# Editing an antibody Fv against a bacterial STAS domain

A lone tryptophan, preceded by a lysine and an arginine, marks a helical surface of our target, a bacterial STAS domain-containing protein. The binder, an antibody Fv, covers that surface and its neighbouring loops. All structures and changes in binding here come from computation, not measurement.

Target sequence: MLRITPLSQTEEETVIRIEGQVTGADVVLVDQEIQARFEQTRRLILDLQGLKHIDREGLHMLKRWSANALVLRGSSPFVRTLLDNHGLSGGLEQVEG

Starting design: VH: EVQLVQSGAEVKKPGASVKVSCKASGYTDKYYAIYWVRQAPGQGLEWIGEIGIYYGAKNFNEKFKSRATLTVDTSTSTAYLELSSLRSEDTAVYYCARIFRENYWGQGTLVTVSS VL: DIQMTQSPSSLSASVGDRVTITCKASQNVRKQLAWFQQKPGKAPKGLIRSASTLYSGVPSRFSGSGSGTDFTLTISSLQPEDFATYYCQQMYSLPITFGQGTKVEIK

Modelled complex:
């Protein structure tokens, strides 16, 4: 089950939390949310602390946005390994503190 | 206001490599990508790839992936495209751009590959 | 790869004419479509992003519409500076691909 929760929203920066699974049809929902948020903000941060699983199409979708102002934050060790294996480690912001 | 200034025209022989630079001046947001696009004489636009300025994340057109190298030097605000194993069909004007949420294009760099 | 096909390949028009250019994607690109203008010897210039959002500084005579596979760029009243080649571009799926271009000429 996918849940998308806005945590903060400014013209400069928006943070949304992605929880549960990003698989199948949910990949399209996350992609549409990212596109819509980039209409409103310069930098988009995805908080991945509650993300349990992401499939290959979800990883490909995140890769497509990765060169732009998309930042991935707070992934679990398992999800971090998936992100690293798909060339997304450079977009991971370490949580300071 | 961002301005993208590219290196000058190049003439190369088949099999050589070329490295095109793209220097950003003015205030530079570090969370956007530099896109590389080329245009052969009398032809349309072809995307080569893109590189994120801050994280160095890269996406390539598969056509170029084995021959193209994208890098950034954040200390000089300069992005680079290197294209190896040049062929005559690589003759084109090469552009760098920041185009997703922005509308900045370099002036273009003509690369001519001839025997 | 998603193929982008523009129509017409070229057109002739007079100052003041309403001009319509279409772009058809081989697959659904949602609204992740942009339009660019290019004059001879110059870099392309963005006109529209996300199918219908004008870039800053673009005159309001330009408008974009569509979603999915069928998109339209409209110039409501053609001006002398609008004679150029126009390209659509999709950013939904890698590789990013452009239409073949539409040349808008005087007359």
């Amino acid at each position: 089950m996918l849940r998308i929760t806005p945590l903060s929203q400014t013209e400069e920066e928006t943070v949304i939390r992605i929880e549960g699974q990003v698989t199948g049809a949910d990949v399209v929902l996350v992609d549409q949310e990212i596109q819509a948020r980039f209409e409103q903000t310069r930098r988009l941060i995805l908080d991945l602390q509650g993300l349990k699983h992401i499939d290959r199409e979800g990883l490909h979708m995140l890769k497509r946005w990765s060169a732009n102002a998309l930042v991935l934050r707070g992934s679990s060790p398992f999800v971090r390994t998936l992100l690293d294996n798909h060339g997304l480690s450079g977009g991971l912001e370490q949580v300071e503190g | 206001e961002v301005q993208l200034v590219q290196s000058g025209a190049e003439v190369k022989k088949p099999g050589a490599s070329v490295k095109v630079s793209c220097k950003a001046s003015g205030y530079t947001d570090k969370y956007y990508a530099i896109y590389w696009v080329r245009q052969a004489p009398g032809q349309g636009l072809e995307w080569i790839g893109e590189i994120g300025i801050y994280y160095g994340a890269k996406n390539f057109n598969e056509k170029f992936k084995s021959r193209a190298t994208l890098t950034v030097d954040t200390s000089t605000s300069t992005a680079y495209l290197e294209l190896s194993s040049l062929r005559s069909e690589d003759t084109a004007v090469y552009y760098c751009a920041r185009i997703f949420r922005e509308n900045y294009w370099g002036q273009g760099t003509l690369v001519t590959v001839s025997s | 790869d998603i193929q982008m096909t523009q129509s017409p390949s070229s057109l002739s028009a007079s100052v003041g004419d309403r001009v319509t250019i279409t772009c058809k994607a081989s697959q659904n690109v949602r609204k992740q479509l942009a339009w660019f203008q290019q004059k001879p010897g110059k870099a392309p210039k963005g006109l529209i992003r996300s199918a219908s959002t004008l870039y800053s500084g673009v005159p309001s005579r330009f408008s974009g519409s569509g979603s999915g596979t069928d998109f339209t760029l409209t110039i409501s009243s053609l001006q002398p500076e609008d004679f150029a080649t126009y390209y659509c571009q999709q950013m939904y799926s890698l590789p990013i691909t452009f239409g073949q271009g539409t040349k808008v000429e005087i007359k």

Binder residues are prefixed HC (heavy chain) or LC (light chain), and unprefixed residues belong to the target. Numbering is sequential along each chain. Each mutant is built on the template, the best design so far.

## HC Tyr55Asn

The computed verdict on HC Tyr55Asn is essentially unchanged binding. In CDR-H2, the tyrosine lies against target Val71, Gly90 and Gly91, whereas asparagine hydrogen-bonds to the Ser66 backbone. HC Asn59 also gains a hydrogen bond to Lys63. Polar contacts may offset the lost packing, and the template stays as it is.

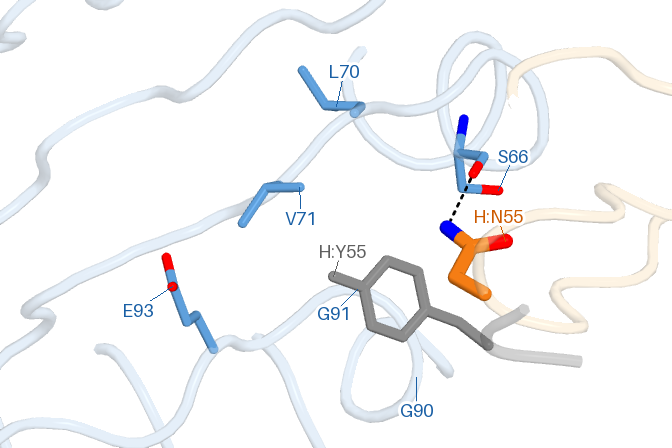
HC Tyr55Asn, with the old side chain gray, the new one orange, and target residues including Ser66, Val71, Gly90 and Gly91 blue. In every panel, a dashed line is a polar contact in that particular model; the text goes by what most predictions agree on, which may be fewer bonds.

## HC Asp29Asn and HC Tyr55Ser

According to the structural model, HC Asp29Asn with HC Tyr55Ser greatly decreases binding. The CDR-H1 aspartate forms a salt bridge with target Arg42, although it also lies near the like-charged Glu12. The mutant gives up both this charge and the CDR-H2 ring. It cannot be placed reliably on the target, so neither edit can be singled out, and both are dropped.

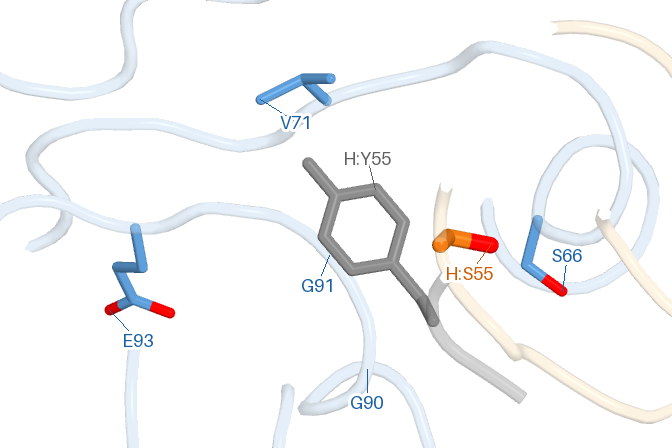
HC Tyr55Ser beside target Ser66, Val71, Gly90 and Gly91.

## HC Asn59Asp

As long as HC Asn59Asp is included, the binder is expected to fall far short of the template. This CDR-H2 asparagine hydrogen-bonds to the backbone of target Lys63. Aspartate has nearly the same shape but cannot donate a hydrogen bond to a carbonyl. That may explain the loss, though the mutant yields no dependable structure to check.

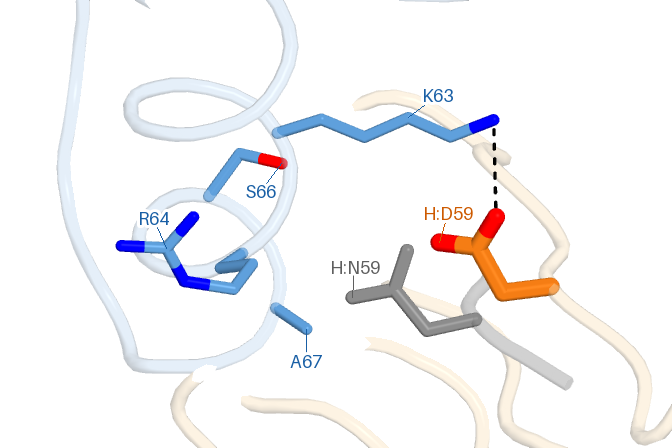
HC Asn59Asp near target Lys63, Arg64, Ser66 and Ala67.

## HC Asn59Ile

Mutant HC Asn59Ile is predicted to be strongly affinity-lowering. Isoleucine has no polar group to offer the Lys63 backbone, and again no convincing complex emerges. Since both a charged and a hydrophobic replacement fare badly, the amide itself probably matters. The asparagine stays.

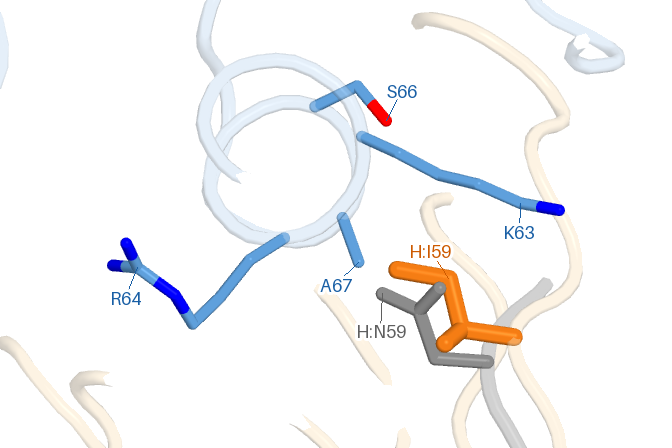
HC Asn59Ile near target Lys63, Arg64, Ser66 and Ala67.

## HC Gly52Ala

For HC Gly52Ala, the modelled verdict is reduced binding. The CDR-H2 glycine only grazes target Ala67. The added methyl group rests against that residue, but HC Ala57 loses its contact with Ser66. There may be too little room here for a side chain without displacing the loop, and glycine is retained.

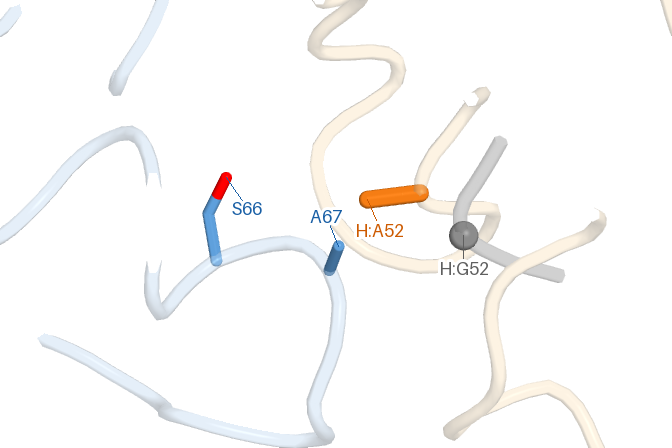
HC Gly52Ala opposite target Ser66 and Ala67.

## HC Tyr55Asn and LC Met91Gly

In the model, combining HC Tyr55Asn with LC Met91Gly decreases binding. The asparagine trades ring packing for hydrogen bonds to the backbones of Ser66 and Asn68. In CDR-L3, the glycine backbone bonds to Arg64, which methionine hardly reaches, while HC Arg101 loses its bond to the Thr41 backbone. Because HC Tyr55Asn alone is neutral, suspicion falls on the flexible glycine or on the combination. Neither edit is kept.

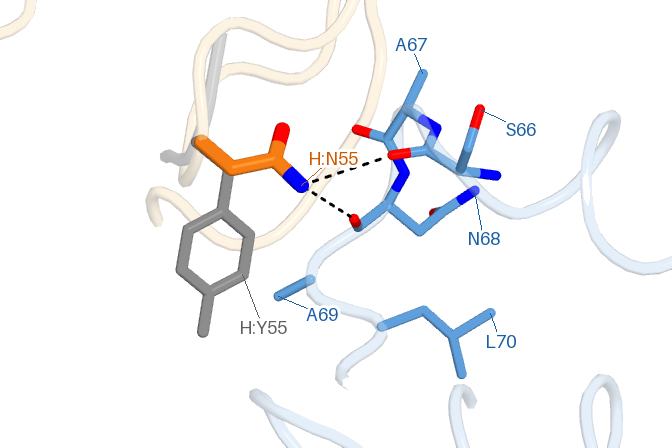
HC Tyr55Asn near target Ser66 through Leu70, with the old binder superimposed on the new pose.

## HC Tyr31Arg

With HC Tyr31Arg in place, the binder is predicted to underperform the template by a wide margin. The CDR-H1 tyrosine hydrogen-bonds to target Arg43 and lies against both Arg43 and Ala69. The mutant's position is uncertain, but replacing that ring with a positive charge near Arg42 and Arg43 plausibly exchanges packing for repulsion. Tyrosine remains.

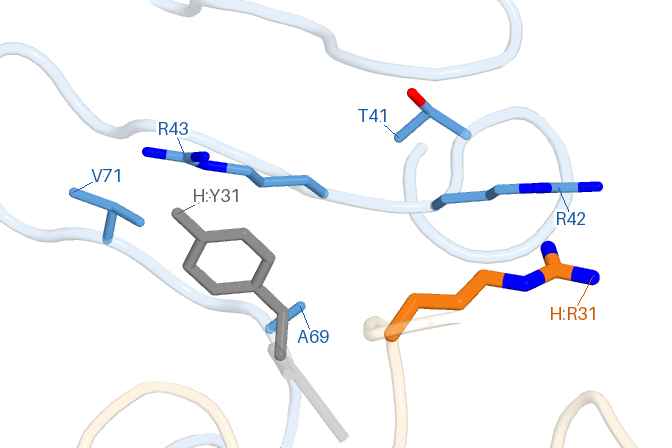
HC Tyr31Arg beside target Arg42, Arg43 and Ala69.

## HC Ala33Gly

The prediction marks HC Ala33Gly as affinity-enhancing. Alanine in this CDR-H1 position touches target Ala67, whereas glycine makes a main-chain hydrogen bond with the Ala67 backbone. Removing the methyl apparently lets the chains approach more closely.

The effects spread: HC Tyr35 now meets Ala67, and HC Tyr55 shifts from Val71 to Leu72, also bonding to its backbone. The HC Asp29 salt bridge and the HC Tyr31 hydrogen bond to Arg43 disappear, so neither seems indispensable. This mutant becomes the template.

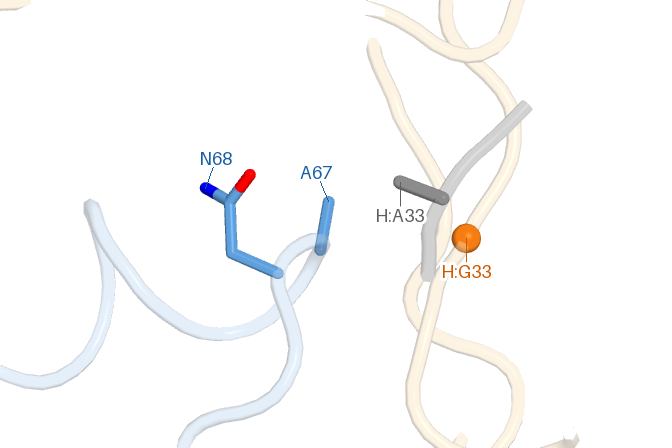
HC Ala33Gly opposite target Ala67 and Asn68.

## HC Tyr55Glu

The predicted verdict on HC Tyr55Glu is weaker binding. In the template, tyrosine contacts target Leu72 and Leu88 and bonds to the Leu72 backbone. Glutamate finds no lasting partner, and HC Tyr35 loses its hold on Ala67 and Asn68. Given that neutral asparagine is tolerated in the starting design, a negative charge probably suits this patch of nonpolar side chains and backbone poorly. The edit is discarded.

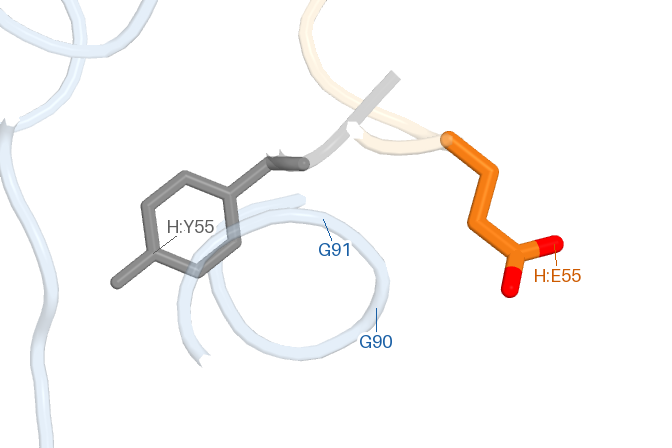
HC Tyr55Glu near target Gly90 and Gly91, with the old binder superimposed on the new pose.

## HC Tyr32Phe and LC Lys31Leu

According to the model, HC Tyr32Phe with LC Lys31Leu lowers binding. The CDR-H1 tyrosine bonds to the Arg42 backbone and touches Ala69, while phenylalanine, lacking the hydroxyl, does neither. In CDR-L1, lysine and leucine alike only brush Gln35. The hydroxyl is the likelier cause, though the edits are not tested separately. A new salt bridge from HC Glu102 to Arg42 does not rescue the pair, and the template stands.

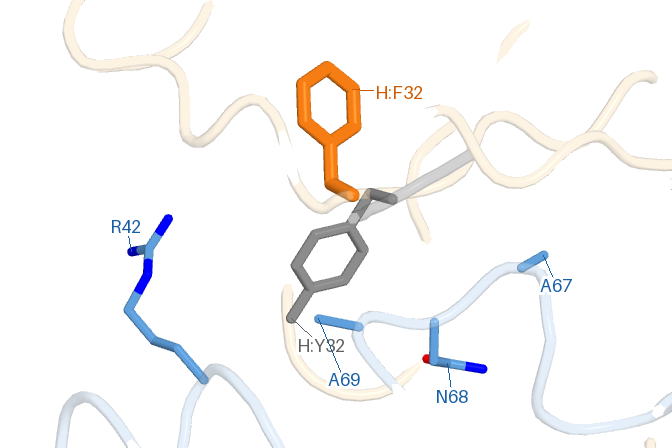
HC Tyr32Phe beside target Arg42, Ala67, Asn68 and Ala69.

## HC Gly52Lys and HC Arg101Thr

As long as it carries HC Gly52Lys and HC Arg101Thr, the binder is expected to trail the template badly. Lysine enters a position beside Ser66 and Ala67 where even alanine is unfavorable. In CDR-H3, threonine removes a positive charge near Arg42, but replaces an arginine that leans on Phe38 and bonds to its backbone. With no trustworthy pose, either edit could be responsible, and both are set aside.

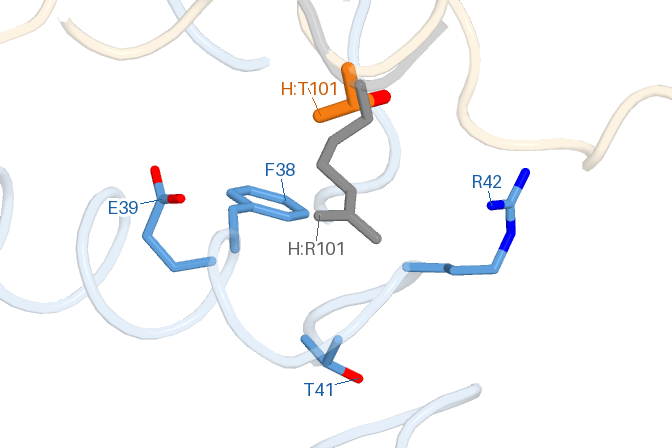
HC Arg101Thr near target Phe38, Glu39, Thr41 and Arg42, with the mutant superimposed on the earlier design's pose.

## LC Arg30Tyr

Mutant LC Arg30Tyr is computed to be affinity-enhancing. The template's CDR-L1 arginine makes only glancing contact with target Val28 and Gln32, whereas tyrosine settles against both. A broad ring probably covers this helical surface better than a flexible, charged chain. LC Gln32 and the backbone of LC Met91 also gain hydrogen bonds to Arg64. The edit joins HC Ala33Gly in the template.

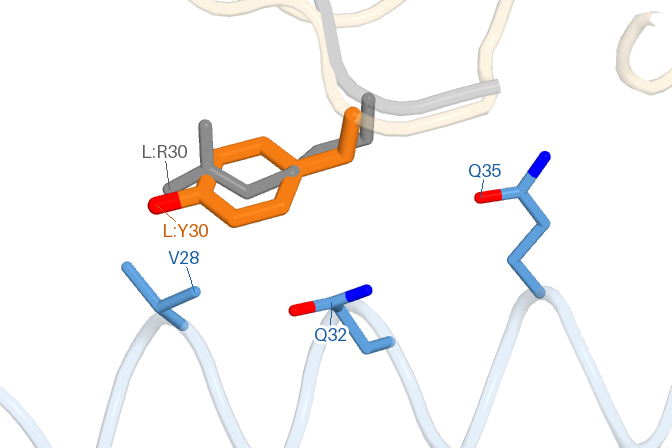
LC Arg30Tyr beside target Val28, Gln32 and Gln35.

## LC Ile96Tyr

For LC Ile96Tyr, the computed verdict is little change in binding. The CDR-L3 isoleucine has no stable target contact, while the longer tyrosine reaches Arg64. However, LC Leu94 loses its packing there, as does HC Asn59 at Lys63, and Asn68 switches its hydrogen bond from HC Tyr35 to the HC Gly33 backbone. Gains and losses appear to cancel, and the template is unchanged.

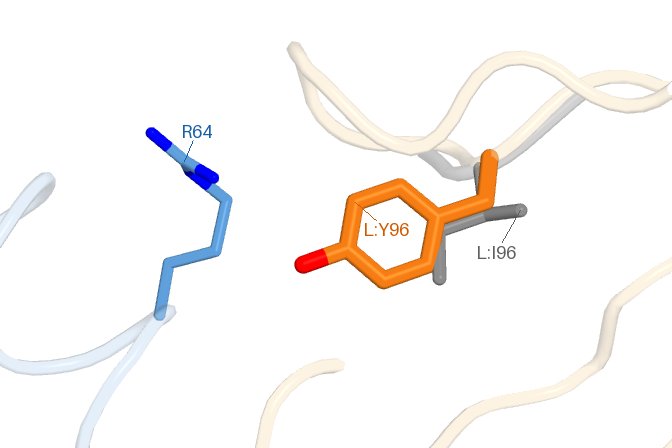
LC Ile96Tyr beside target Arg64.

## HC Tyr55Ser and LC Tyr92Asn

The structural model indicates that HC Tyr55Ser with LC Tyr92Asn decreases binding. Serine bonds to the Ser66 backbone but gives up the tyrosine's contacts with Leu72, Leu88, Gly90 and Gly91. The CDR-L3 edit preserves a hydrogen bond to Arg64, which uses the binder's main chain. Lost packing is a possible cause, but asparagine at HC position 55 sheds the ring without penalty in the starting design, so the LC edit may contribute. Neither is adopted.

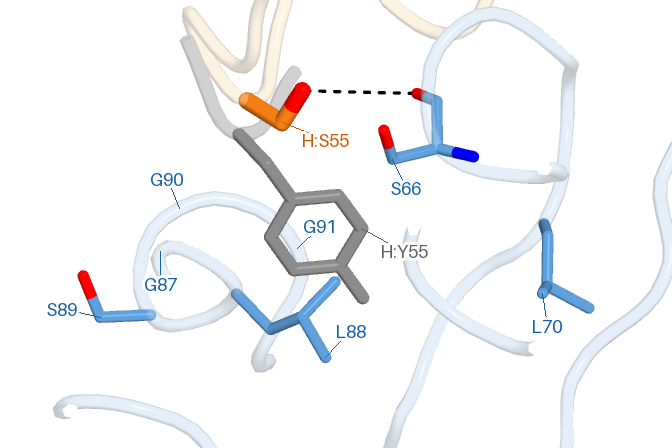
HC Tyr55Ser near target Ser66, Leu88, Gly90 and Gly91.

## LC Met91Ser

With LC Met91Ser included, the binder is expected to track the template closely. The backbone bond from this position to Arg64 is lost, and LC Gln32 exchanges its bonds to target Asp31 and Arg64 for a bond to target Gln32. The contacts do not readily explain why these losses cost so little. Methionine is retained.

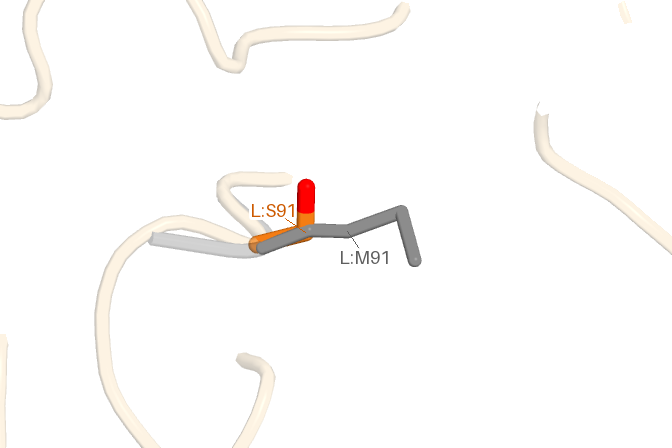
LC Met91Ser, with no target residue near enough to be drawn.

## HC Tyr35Phe

The prediction classes HC Tyr35Phe as affinity-preserving. The CDR-H1 tyrosine touches Ala67 and hydrogen-bonds to Asn68, while phenylalanine keeps no persistent contact. These interactions seem to contribute little, perhaps because a hydrogen bond to the target merely replaces one to water. The template keeps its tyrosine.

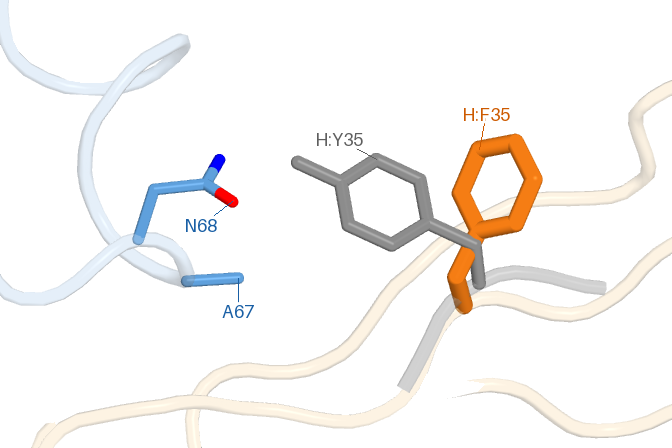
HC Tyr35Phe opposite target Ala67 and Asn68.

## HC Ala57Ile and LC Ile96Tyr

The modelled verdict on HC Ala57Ile with LC Ile96Tyr is improved binding. The CDR-H2 alanine scarcely reaches the target, but isoleucine fits against Lys63, Ser66 and Ala67. The LC tyrosine again adds contact with Arg64, and Asn68 bonds to HC Glu50 and the HC Gly33 backbone in place of HC Tyr35. Since LC Ile96Tyr alone is neutral on this template, the gain probably comes from isoleucine filling spare space, alone or in cooperation with the tyrosine. Both edits are carried forward.

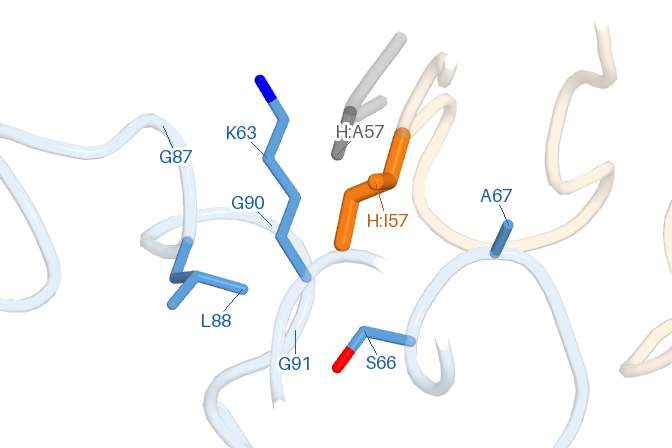
HC Ala57Ile among target residues including Lys63, Ser66, Ala67 and Gly87.

## The final design

The best design combines HC Ala33Gly, HC Ala57Ile, LC Arg30Tyr and LC Ile96Tyr. It is predicted to bind far better than the starting design, and its interface is modelled with confidence.

Final design: VH: EVQLVQSGAEVKKPGASVKVSCKASGYTDKYYGIYWVRQAPGQGLEWIGEIGIYYGIKNFNEKFKSRATLTVDTSTSTAYLELSSLRSEDTAVYYCARIFRENYWGQGTLVTVSS VL: DIQMTQSPSSLSASVGDRVTITCKASQNVYKQLAWFQQKPGKAPKGLIRSASTLYSGVPSRFSGSGSGTDFTLTISSLQPEDFATYYCQQMYSLPYTFGQGTKVEIK

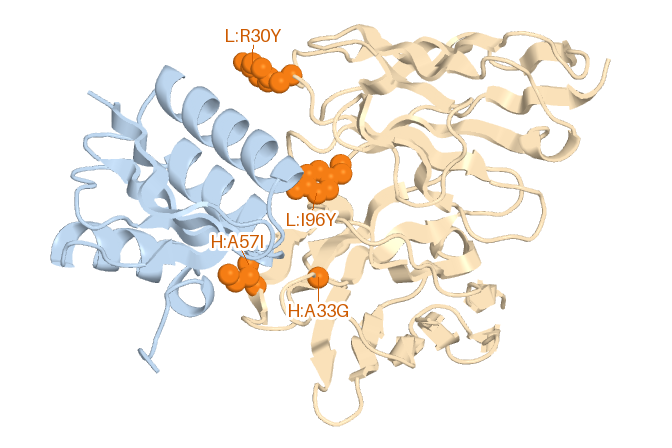
The final complex, with the target pale blue, the binder pale orange, and side chains that differ from the start as orange spheres.

## What this target wants from a binder

Along target Lys63 to Ala69, the predictions favor side chains sized to the available space: glycine at HC positions 33 and 52, where the chains run close, and a larger hydrophobic residue such as isoleucine at HC 57. They favor an amide at HC 59 for the Lys63 backbone, and tyrosines at HC 31 and probably HC 32 for Arg42, Arg43 and Ala69.

On the helices, they favor an aromatic ring at LC 30 against Val28 and Gln32. The final model also places HC Phe100 against Phe38 and Trp65, HC Arg101 at the Phe38 backbone, LC Arg49 opposite Glu39, and CDR-L3 around Arg64, although the individual worth of these contacts is mostly untested.

The predictions disfavor positive charge at HC 31, negative charge at HC 55, aspartate or isoleucine at HC 59, and added bulk at HC 52. At HC 55, tyrosine serves well and asparagine is tolerated in the starting design. Overall, they favor added contact only where it outweighs the disturbance to neighbouring residues.